The target is TipA, a bacterial transcriptional activator of the helix-turn-helix type. The site considered here lies toward its C-terminal end and is mostly helical, with a few loop residues alongside. The binder is a 123-residue nanobody (VHH).

Target sequence: MTSTHYRIGALAQLAGVTVRALHHYDQVGLLVPSGRSARNYRLYTRDDLLRLQQILLGRELGMSLEDIRAMLDDPGFDHRRALLEQRRQLEARVEDTKRMINAIDAALGQLTTPGDIDMNPENLFDGFDPKPFEAEAKARWGDTTEYAEAARRTKRYDKAAWQQIHAEEAAIVSGLAALASAGTPPESAAARELAERHRLHIDRWYYPCSHTMHTRLAELYTADARFAAHFDKHGEGVATYVVAAIQHNAAQP

Starting nanobody: ELQLVESGGGLVQAGGSLTVSCAASGFLSWTDPVGWSRQAPGKERELVAMILIDGQAVYADTVEGRFTISRDNAKNTLYLQMNSLKPEDTAMYYCVAWLVRSSRLRQEYVAYWGQGTQVTVSG

The two are predicted to dock like this:
């Protein structure tokens, strides 16, 4: 009972793909049926099923069809070795997924701090929630022109505006963190450009932010552990790196 | 585990053009930062270009206006188009991707590097 043959419909159902996909694979030569019935229907063997499995795994792992063909048609290709390697790659993706879940759990833990719960959906996507700081910020900076201007501007922002504000800031901070992790000097053009984008982001959304104002704000990032934590959640020393990048950007003409 | 394989390096005349590419295998989020770095003999590694998680690019001053970074998510491939090449662009060019790694209450980016492809600009 070892010579099992599959019609295209049975194979499609078994593999969780469409018949159209299997026709395409046949048409482009990626998976050609090993045989035909007396009535010229496509017949797929167990070896064809194993080849289809490799095609589907390769696509799930992000390979192009051309690269999958090159791998499968290599004279040195071995199905067992390929499956073991793909298993290792999927295990790495599981670990990557666990990292993302841990990041979400950390953000949720921050939101469940007593007295700090914010039901506004826009804040669920931000790793930094300003609500815990509002009373303290008013006490410390409430007499400043910048606080008054930020309060005036932010009263008018809707959900879409806050999503844009948070997305822009996240791109800037994650870029600075990536530069820091790669050992890129904070005086580099790339780091200074991101610091300038950060300055203009504040200027656009909160209050007029000169280079002088930006460096004063940066001093807070390393002086207050809660502000430093906003940056350092992306990696140890990120707040210090950001401050240096801001200072170097401000020193340029 | 993420693997990055560069290709397309070679010898090219000053003023010429060359495209290097980086094929990625393994998990690579469409939102992860990716980039190119280079190291000339006896010099420190220099970031050349990076695509941020929002799709915007950042370039080193030494290459701005001459180099273009791009990404083809369907092919899981990163490109660097290098125009108006100069002898000082001679270097080993490395593909780099930053992946998020959780450490208890933190996310942090960990850099993964390719083996590099040599670009030599003569003349």
């Amino acid at each position: 009972m070892t010579s099992t043959h599959y019609r295209i419909g049975a194979l499609a159902q078994l593999a969780g793909v469409t018949v159209r996909a299997l026709h395409h694979y046949d048409q482009v030569g990626l998976l050609v049926p090993s045989g035909r019935s007396a009535r010229n229907y496509r017949l797929y063997t167990r070896d064809d099923l194993l080849r289809l499995q490799q095609i589907l795994l390769g696509r799930e792992l992000g390979m192009s069809l051309e690269d999958i063909r090159a791998m499968l048609d290599d004279p040195g290709f071995d199905h067992r070795r390929a499956l073991l390697e793909q298993r290792r790659q999927l295990e790495a993706r599981v670990e990557d997924t666990k990292r993302m879940i841990n990041a979400i759990d950390a953000a949720l833990g921050q939101l469940t701090t007593p007295g700090d719960i914010d039901m506004n959906p826009e804040n669920l996507f931000d790793g930094f929630d300003p609500k815990p700081f509002e009373a303290e910020a008013k006490a410390r900076w409430g007499d400043t022109t910048e606080y008054a201007e930020a309060a005036r501007r932010t009263k008018r922002y809707d959900k879409a505006a806050w999503q844009q504000i948070h997305a822009e800031e996240a791109a800037i901070v994650s870029g600075l963190a990536a530069l820091a992790s790669a050992g890129t000097p904070p005086e580099s053009a790339a780091a200074r450009e991101l610091a300038e984008r950060h300055r203009l982001h504040i200027d656009r959304w909160y209050y007029p932010c000169s280079h002088t104002m930006h460096t004063r704000l940066a001093e807070l990032y390393t002086a207050d552990a809660r502000f430093a934590a906003h940056f350092d959640k992306h990696g140890e020393g990120v707040a210090t790196y950001v401050v240096a990048a801001i200072q170097h950007n401000a020193a340029q003409p | 585990e993420l693997q990055l394989v560069e290709s397309g390096g070679g010898l090219v005349q000053a003023g010429g053009s060359l495209t290097v590419s980086c094929a990625a295998s393994g998990f690579l989020s469409w939102t992860d930062p990716v980039g190119w770095s280079r190291q000339a003999p006896g010099k420190e590694r220099e970031l050349v270009a990076m695509i941020l998680i929002d799709g915007q690019a950042v370039y080193a001053d030494t290459v701005e206006g001459r180099f273009t970074i791009s990404r083809d998510n369907a092919k899981n491939t990163l490109y660097l188009q290098m125009n108006s090449l100069k002898p000082e662009d001679t270097a080993m060019y490395y593909c780099v991707a930053w992946l998020v790694r959780s450490s208890r209450l933190r996310q942090e980016y960990v850099a993964y590097w390719g083996q590099g492809t040599q670009v030599t600009v003569s003349g």

All the structures and binding changes below are computed, and none has been checked by experiment. Each step makes one swap in the baseline, meaning the best design so far, and is judged against it. The starting nanobody has no reliable modelled position on TipA, so its residues cannot be assigned contacts.

Step 1 examines Phe27Tyr in the binder's CDR1, which adds a hydroxyl to an aromatic ring with no known partner on the target. Predicted binding is diminished by it. The variant does not settle into a trustworthy pose either, so there are no contacts to explain why the more polar ring does worse. Phe27 stays.

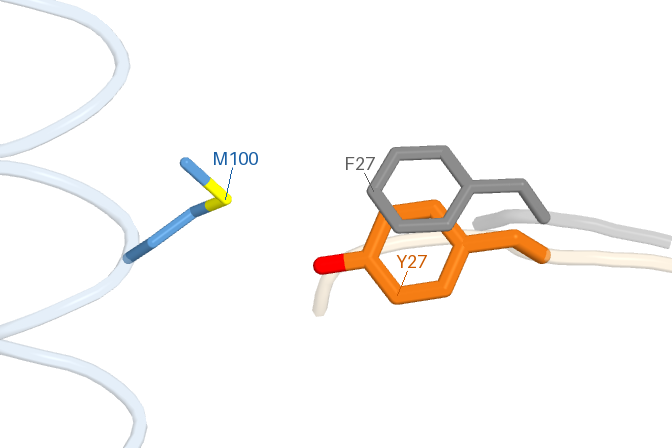
Phe27Tyr is shown with target Met100, with the old side chain in gray, the new one in orange and the target in blue. In every panel, a dashed line is a polar contact in that particular model; the discussion ignores those that don't recur across predictions.

Step 2 puts Arg106Tyr into CDR3, trading a flexible, positively charged side chain, whose contacts are undefined, for a neutral aromatic one. Computed binding is down against the baseline. Placement on the target remains uncertain. The charge or reach of arginine may be useful here, but that is a guess from chemistry alone. The swap is dropped.

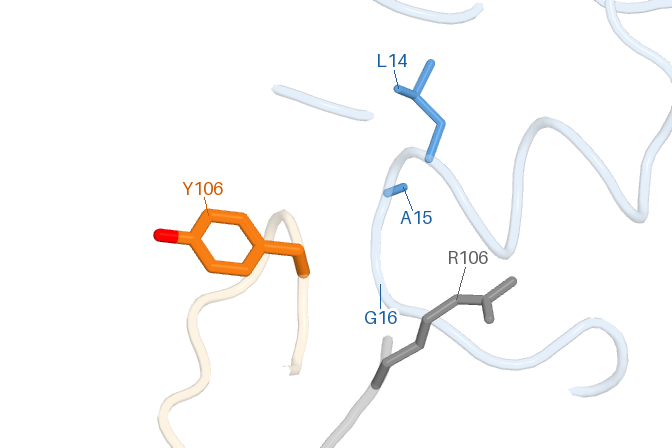
Arg106Tyr on the binder is shown with target Leu14, Ala15 and Gly16.

Step 3 is Tyr109Ser, also in CDR3 and also without an assignable contact. It keeps a hydroxyl but removes the ring that carries it. Placed in the baseline, it seems unfavorable to predicted binding. No dependable pose emerges, though one plausible reading is that serine leaves the loop much less surface to bury against a partner. Tyr109 is retained.

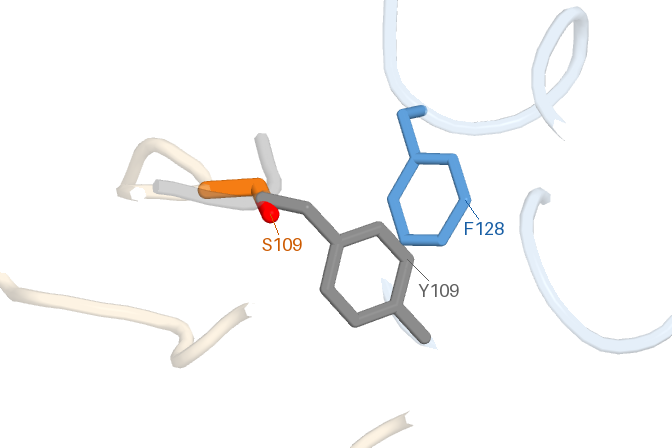
Tyr109Ser on the binder is shown with target Phe128.

Step 4 looks at Asp54Phe in CDR2, where a small acidic residue with no defined partner becomes a large hydrophobic one. Modelled binding is weakened. The complex is still too uncertain to give a structural reason, but evidently extra hydrophobic surface on a loop does not automatically help. The baseline keeps Asp54.

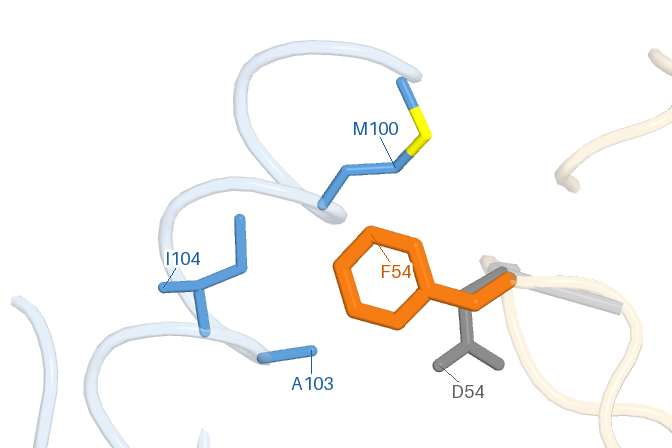
Asp54Phe on the binder is shown with target Met100, Ala103 and Ile104.

Step 5 returns to the unplaced CDR3 arginine with Arg106Glu, a charge reversal. Predicted binding goes down relative to the baseline, and again there is no credible pose. Both tyrosine and glutamate fall short of arginine, which fits a preference for a long, positive side chain without proving it. The starting sequence remains the baseline.

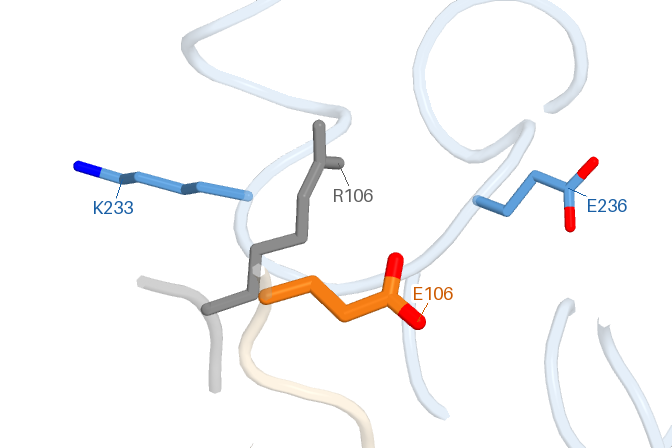
Arg106Glu on the binder is shown with target Lys233 and Glu236.

Step 6 is Val100Lys in CDR3, replacing a short, branched hydrophobic residue of unknown contacts with a long, positively charged one. This swap appears strongly favorable to predicted binding, and the nanobody now takes up a well-defined position on TipA.

Lys100 itself only grazes target His234, which hardly accounts for so large a gain. Lysine may suit the neighborhood of the target's acidic Asp232 and Glu236, although no salt bridge is seen, or it may favor a CDR3 shape that lets other residues engage. Val100Lys is carried forward, giving a baseline whose contacts can be read.

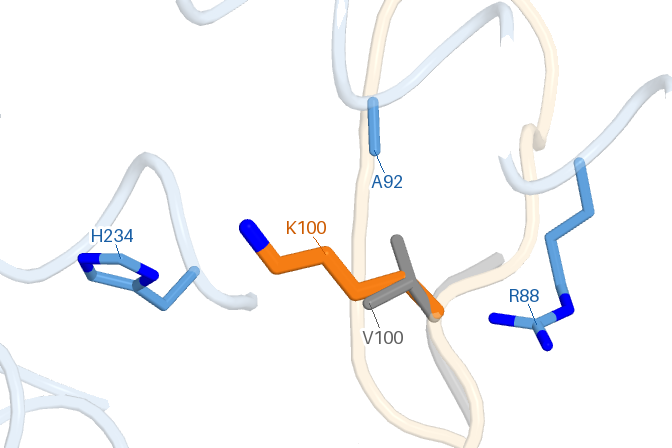
Val100Lys on the binder is shown with target Arg88, Ala92 and His234.

Step 7 examines Met50Ser in CDR2. In the baseline, the methionine lies against target Gly175 and Leu179. Predicted binding is greatly diminished by the swap, and the defined pose is lost. A glycine in a helix leaves a shallow hollow that a partner's side chain can fill. Methionine probably covers that spot while reaching the leucine one turn along, and serine would be too short and polar to do either. Met50 stays.

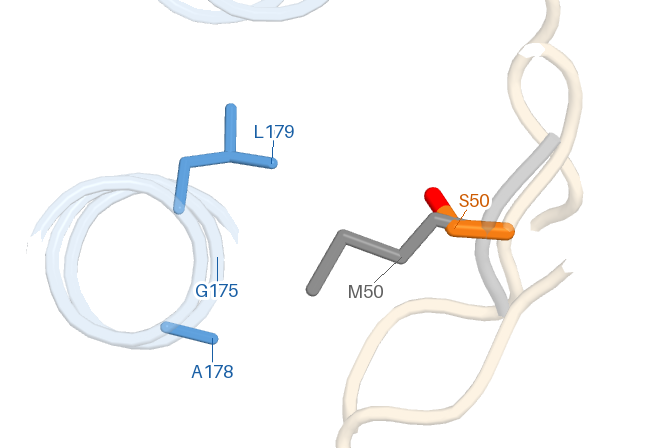
Met50Ser on the binder is shown with target Gly175, Ala178 and Leu179.

Step 8 makes Asp54Trp, at a CDR2 position where the aspartate rests on target Ala171. Computed binding is far down against the baseline, and the variant can no longer be placed reliably. An alanine partner might seem to invite a hydrophobic residue, yet phenylalanine and tryptophan have now both lost here, in different backgrounds. There may be no room for a ring, or the aspartate may help shape the CDR2 turn. The swap is discarded.

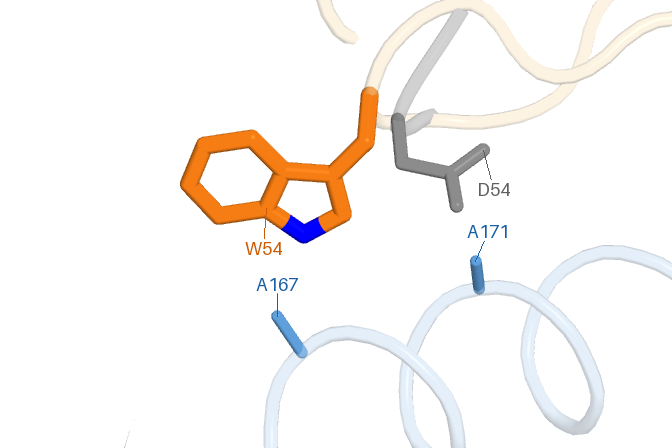
Asp54Trp on the binder is shown with target Ala167 and Ala171.

Step 9 is Gln56Ser, which shortens a polar CDR2 side chain that only brushes target Arg197. In the baseline it looks favorable to predicted binding. Ser56 forms a hydrogen bond with Arg197, and the nanobody shifts on the target. The shorter side chain plausibly puts an acceptor at a better distance from the arginine and has less flexibility to give up, though the shift may contribute as well. Gln56Ser joins Val100Lys in the baseline.

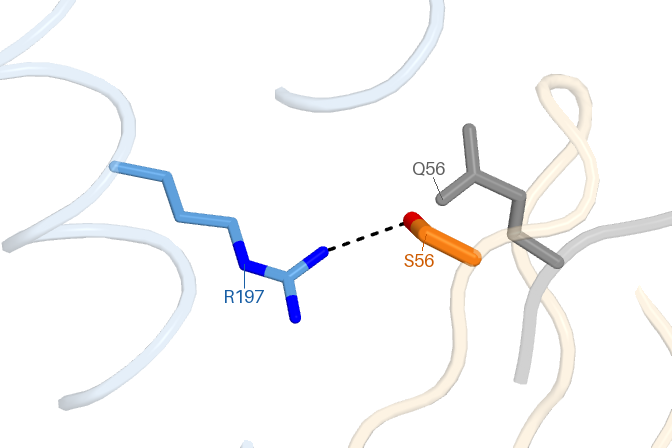
Gln56Ser on the binder is shown with target Arg197.

Step 10 tests Gln107Lys in CDR3, where the glutamine makes only glancing contact with target Lys233 and His234. Modelled binding is essentially unaffected. The pose moves, but Lys107 skims the same two residues. Since a new positive charge near a target lysine carries no clear penalty, this side chain probably points mostly into solvent. With nothing gained, Gln107 remains.

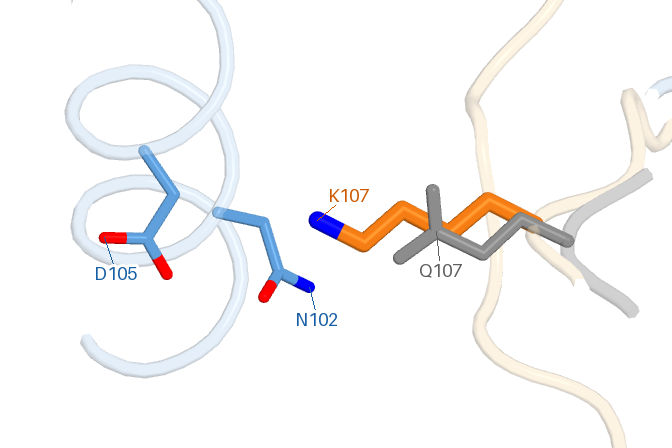
Gln107Lys on the binder is shown with target Asn102 and Asp105.

Step 11 brings Trp30Ser to CDR1, removing a bulky aromatic group that has no persistent contact with TipA. Predicted binding is up on the baseline. Ser30 has no lasting contact either, so the interface does not explain the gain directly. A small polar residue may simply suit an exposed loop better, or ease the arrangement of the neighboring loops. The baseline now carries Trp30Ser, Gln56Ser and Val100Lys.

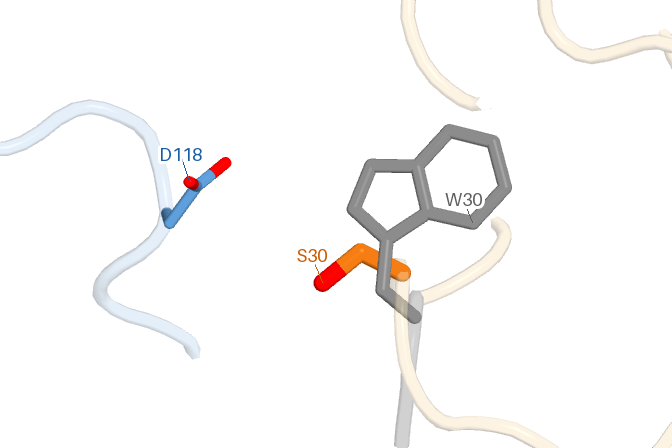
Trp30Ser on the binder is shown with target Asp118.

Step 12 is Tyr109Trp, enlarging a CDR3 ring that lies across target Ser174, Ala177 and Ala178. The swap seems to be of little consequence for predicted binding. In a shifted pose, Trp109 keeps the packing on Ser174, gives up both alanines and gains a hydrogen bond from its backbone to target Ser181. The gains and losses may roughly cancel. Together with the poorer showing of serine in the starting design, this suggests that a broad aromatic face matters more than which ring supplies it. Tyr109 is kept.

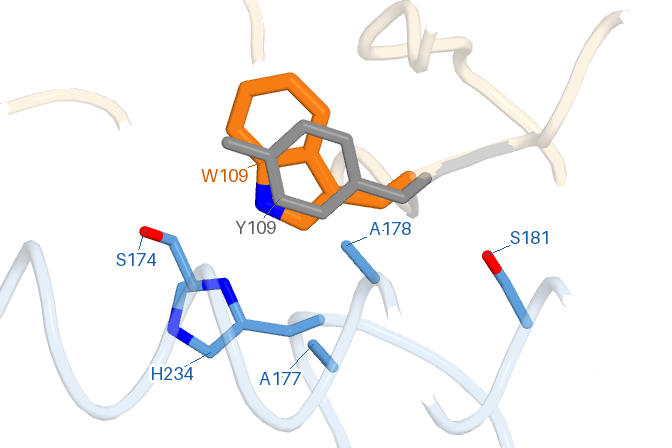
Tyr109Trp on the binder is shown with target Ser174, Ala177, Ala178, Ser181 and His234.

Step 13 examines Met50Tyr, putting an aromatic residue in place of the CDR2 methionine that covers target Gly175 and Leu179. Expected binding is sharply reduced, and no reliable pose survives. With serine also failing badly, the position appears to need a close fit. Serine probably underfills the space and a rigid, hydroxyl-tipped ring probably crowds it, whereas methionine can bend to follow the helix. Met50 stays again.

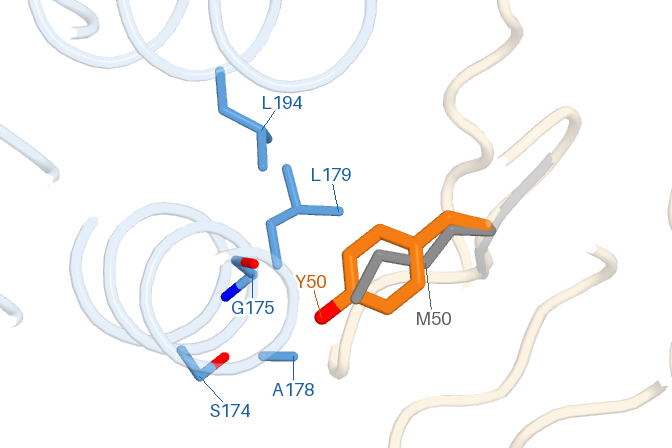
Met50Tyr on the binder is shown with target Ser174, Gly175, Ala178, Leu179 and Leu194.

Step 14 makes Val58Tyr in CDR2, where the valine nestles against target Ala190, Glu193 and Leu194. Computed binding is down compared with the baseline. Tyr58 keeps Ala190 and Glu193 and reaches Ala189, but loses Leu194. The effect also spreads: binder Met50 comes off target Gly175 and Leu179, and binder Leu52 comes off target Leu194. The larger ring likely props this face of the nanobody away from the helices, costing more packing than it adds. Val58 is retained.

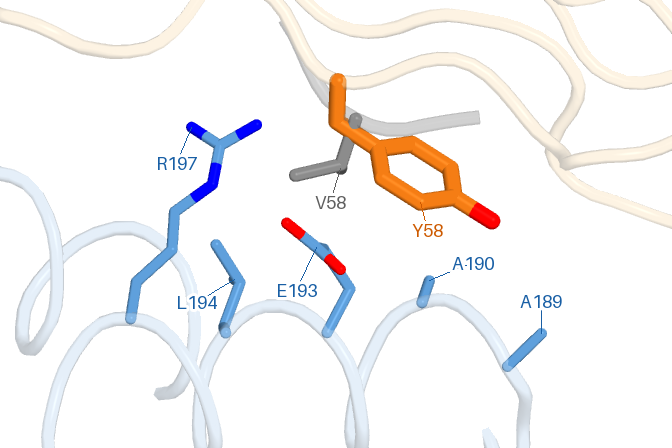
Val58Tyr on the binder is shown with target Ala189, Ala190, Glu193, Leu194 and Arg197.

The best design of the series is the baseline from step 11, with Trp30Ser, Gln56Ser and Val100Lys. It is predicted to bind far better than the start, and its interface is modelled with confidence.

Final nanobody: ELQLVESGGGLVQAGGSLTVSCAASGFLSSTDPVGWSRQAPGKERELVAMILIDGSAVYADTVEGRFTISRDNAKNTLYLQMNSLKPEDTAMYYCVAWLKRSSRLRQEYVAYWGQGTQVTVSG

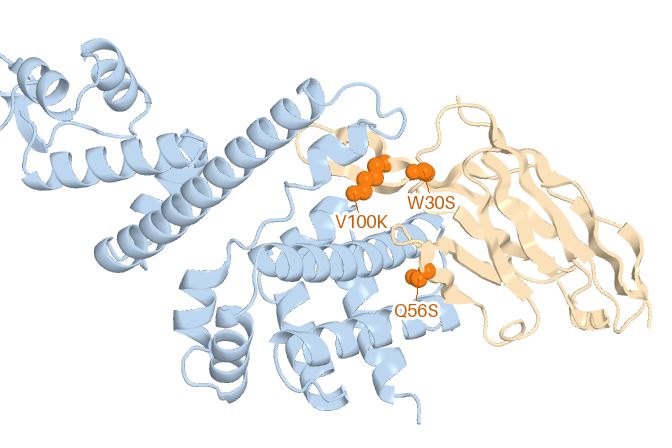
The whole final complex is shown with TipA in pale blue, the nanobody in pale orange and the side chains that differ from the start as orange spheres.

What the predictions favor against TipA is a close, mostly nonpolar fit over helices rich in small residues, much of it supplied by CDR2. Binder Met50 covers target Gly175 and Leu179, with framework Leu47 also on that leucine. Binder Leu52 and Val58 share target Leu194, while binder Ile53 and Asp54 meet the helix around target Ala171. The variants point to a flexible hydrophobic side chain at position 50, a compact one at 58, and aspartate over a large aromatic at 54. Rings are better placed in CDR3, where tyrosine or tryptophan serves at 109, and where Trp98 lies on target Ala178 and Ala182 and hydrogen bonds to Ser181 and the Ala178 backbone.

Polar contacts complete the modelled interface. Target Arg197 hydrogen bonds to binder Ser56, which is favored over glutamine, and to the backbone of binder Ala57. Framework Asp61 forms a salt bridge with target Arg192. Target Lys233 packs against binder Arg106 and pairs backbone to backbone with binder Gln107, which may be why lysine is tolerated at 107. Several of these binder residues, including Asp61 and Trp98, are never varied, so their importance rests on the model's contacts alone.

The predictions also favor lysine at binder position 100 and serine at 30, although neither makes substantial contact with the target. They argue against putting aromatic bulk at 50, 54 or 58, cutting Met50 or Tyr109 down to serine, replacing Arg106 with tyrosine or glutamate, and adding a hydroxyl to Phe27.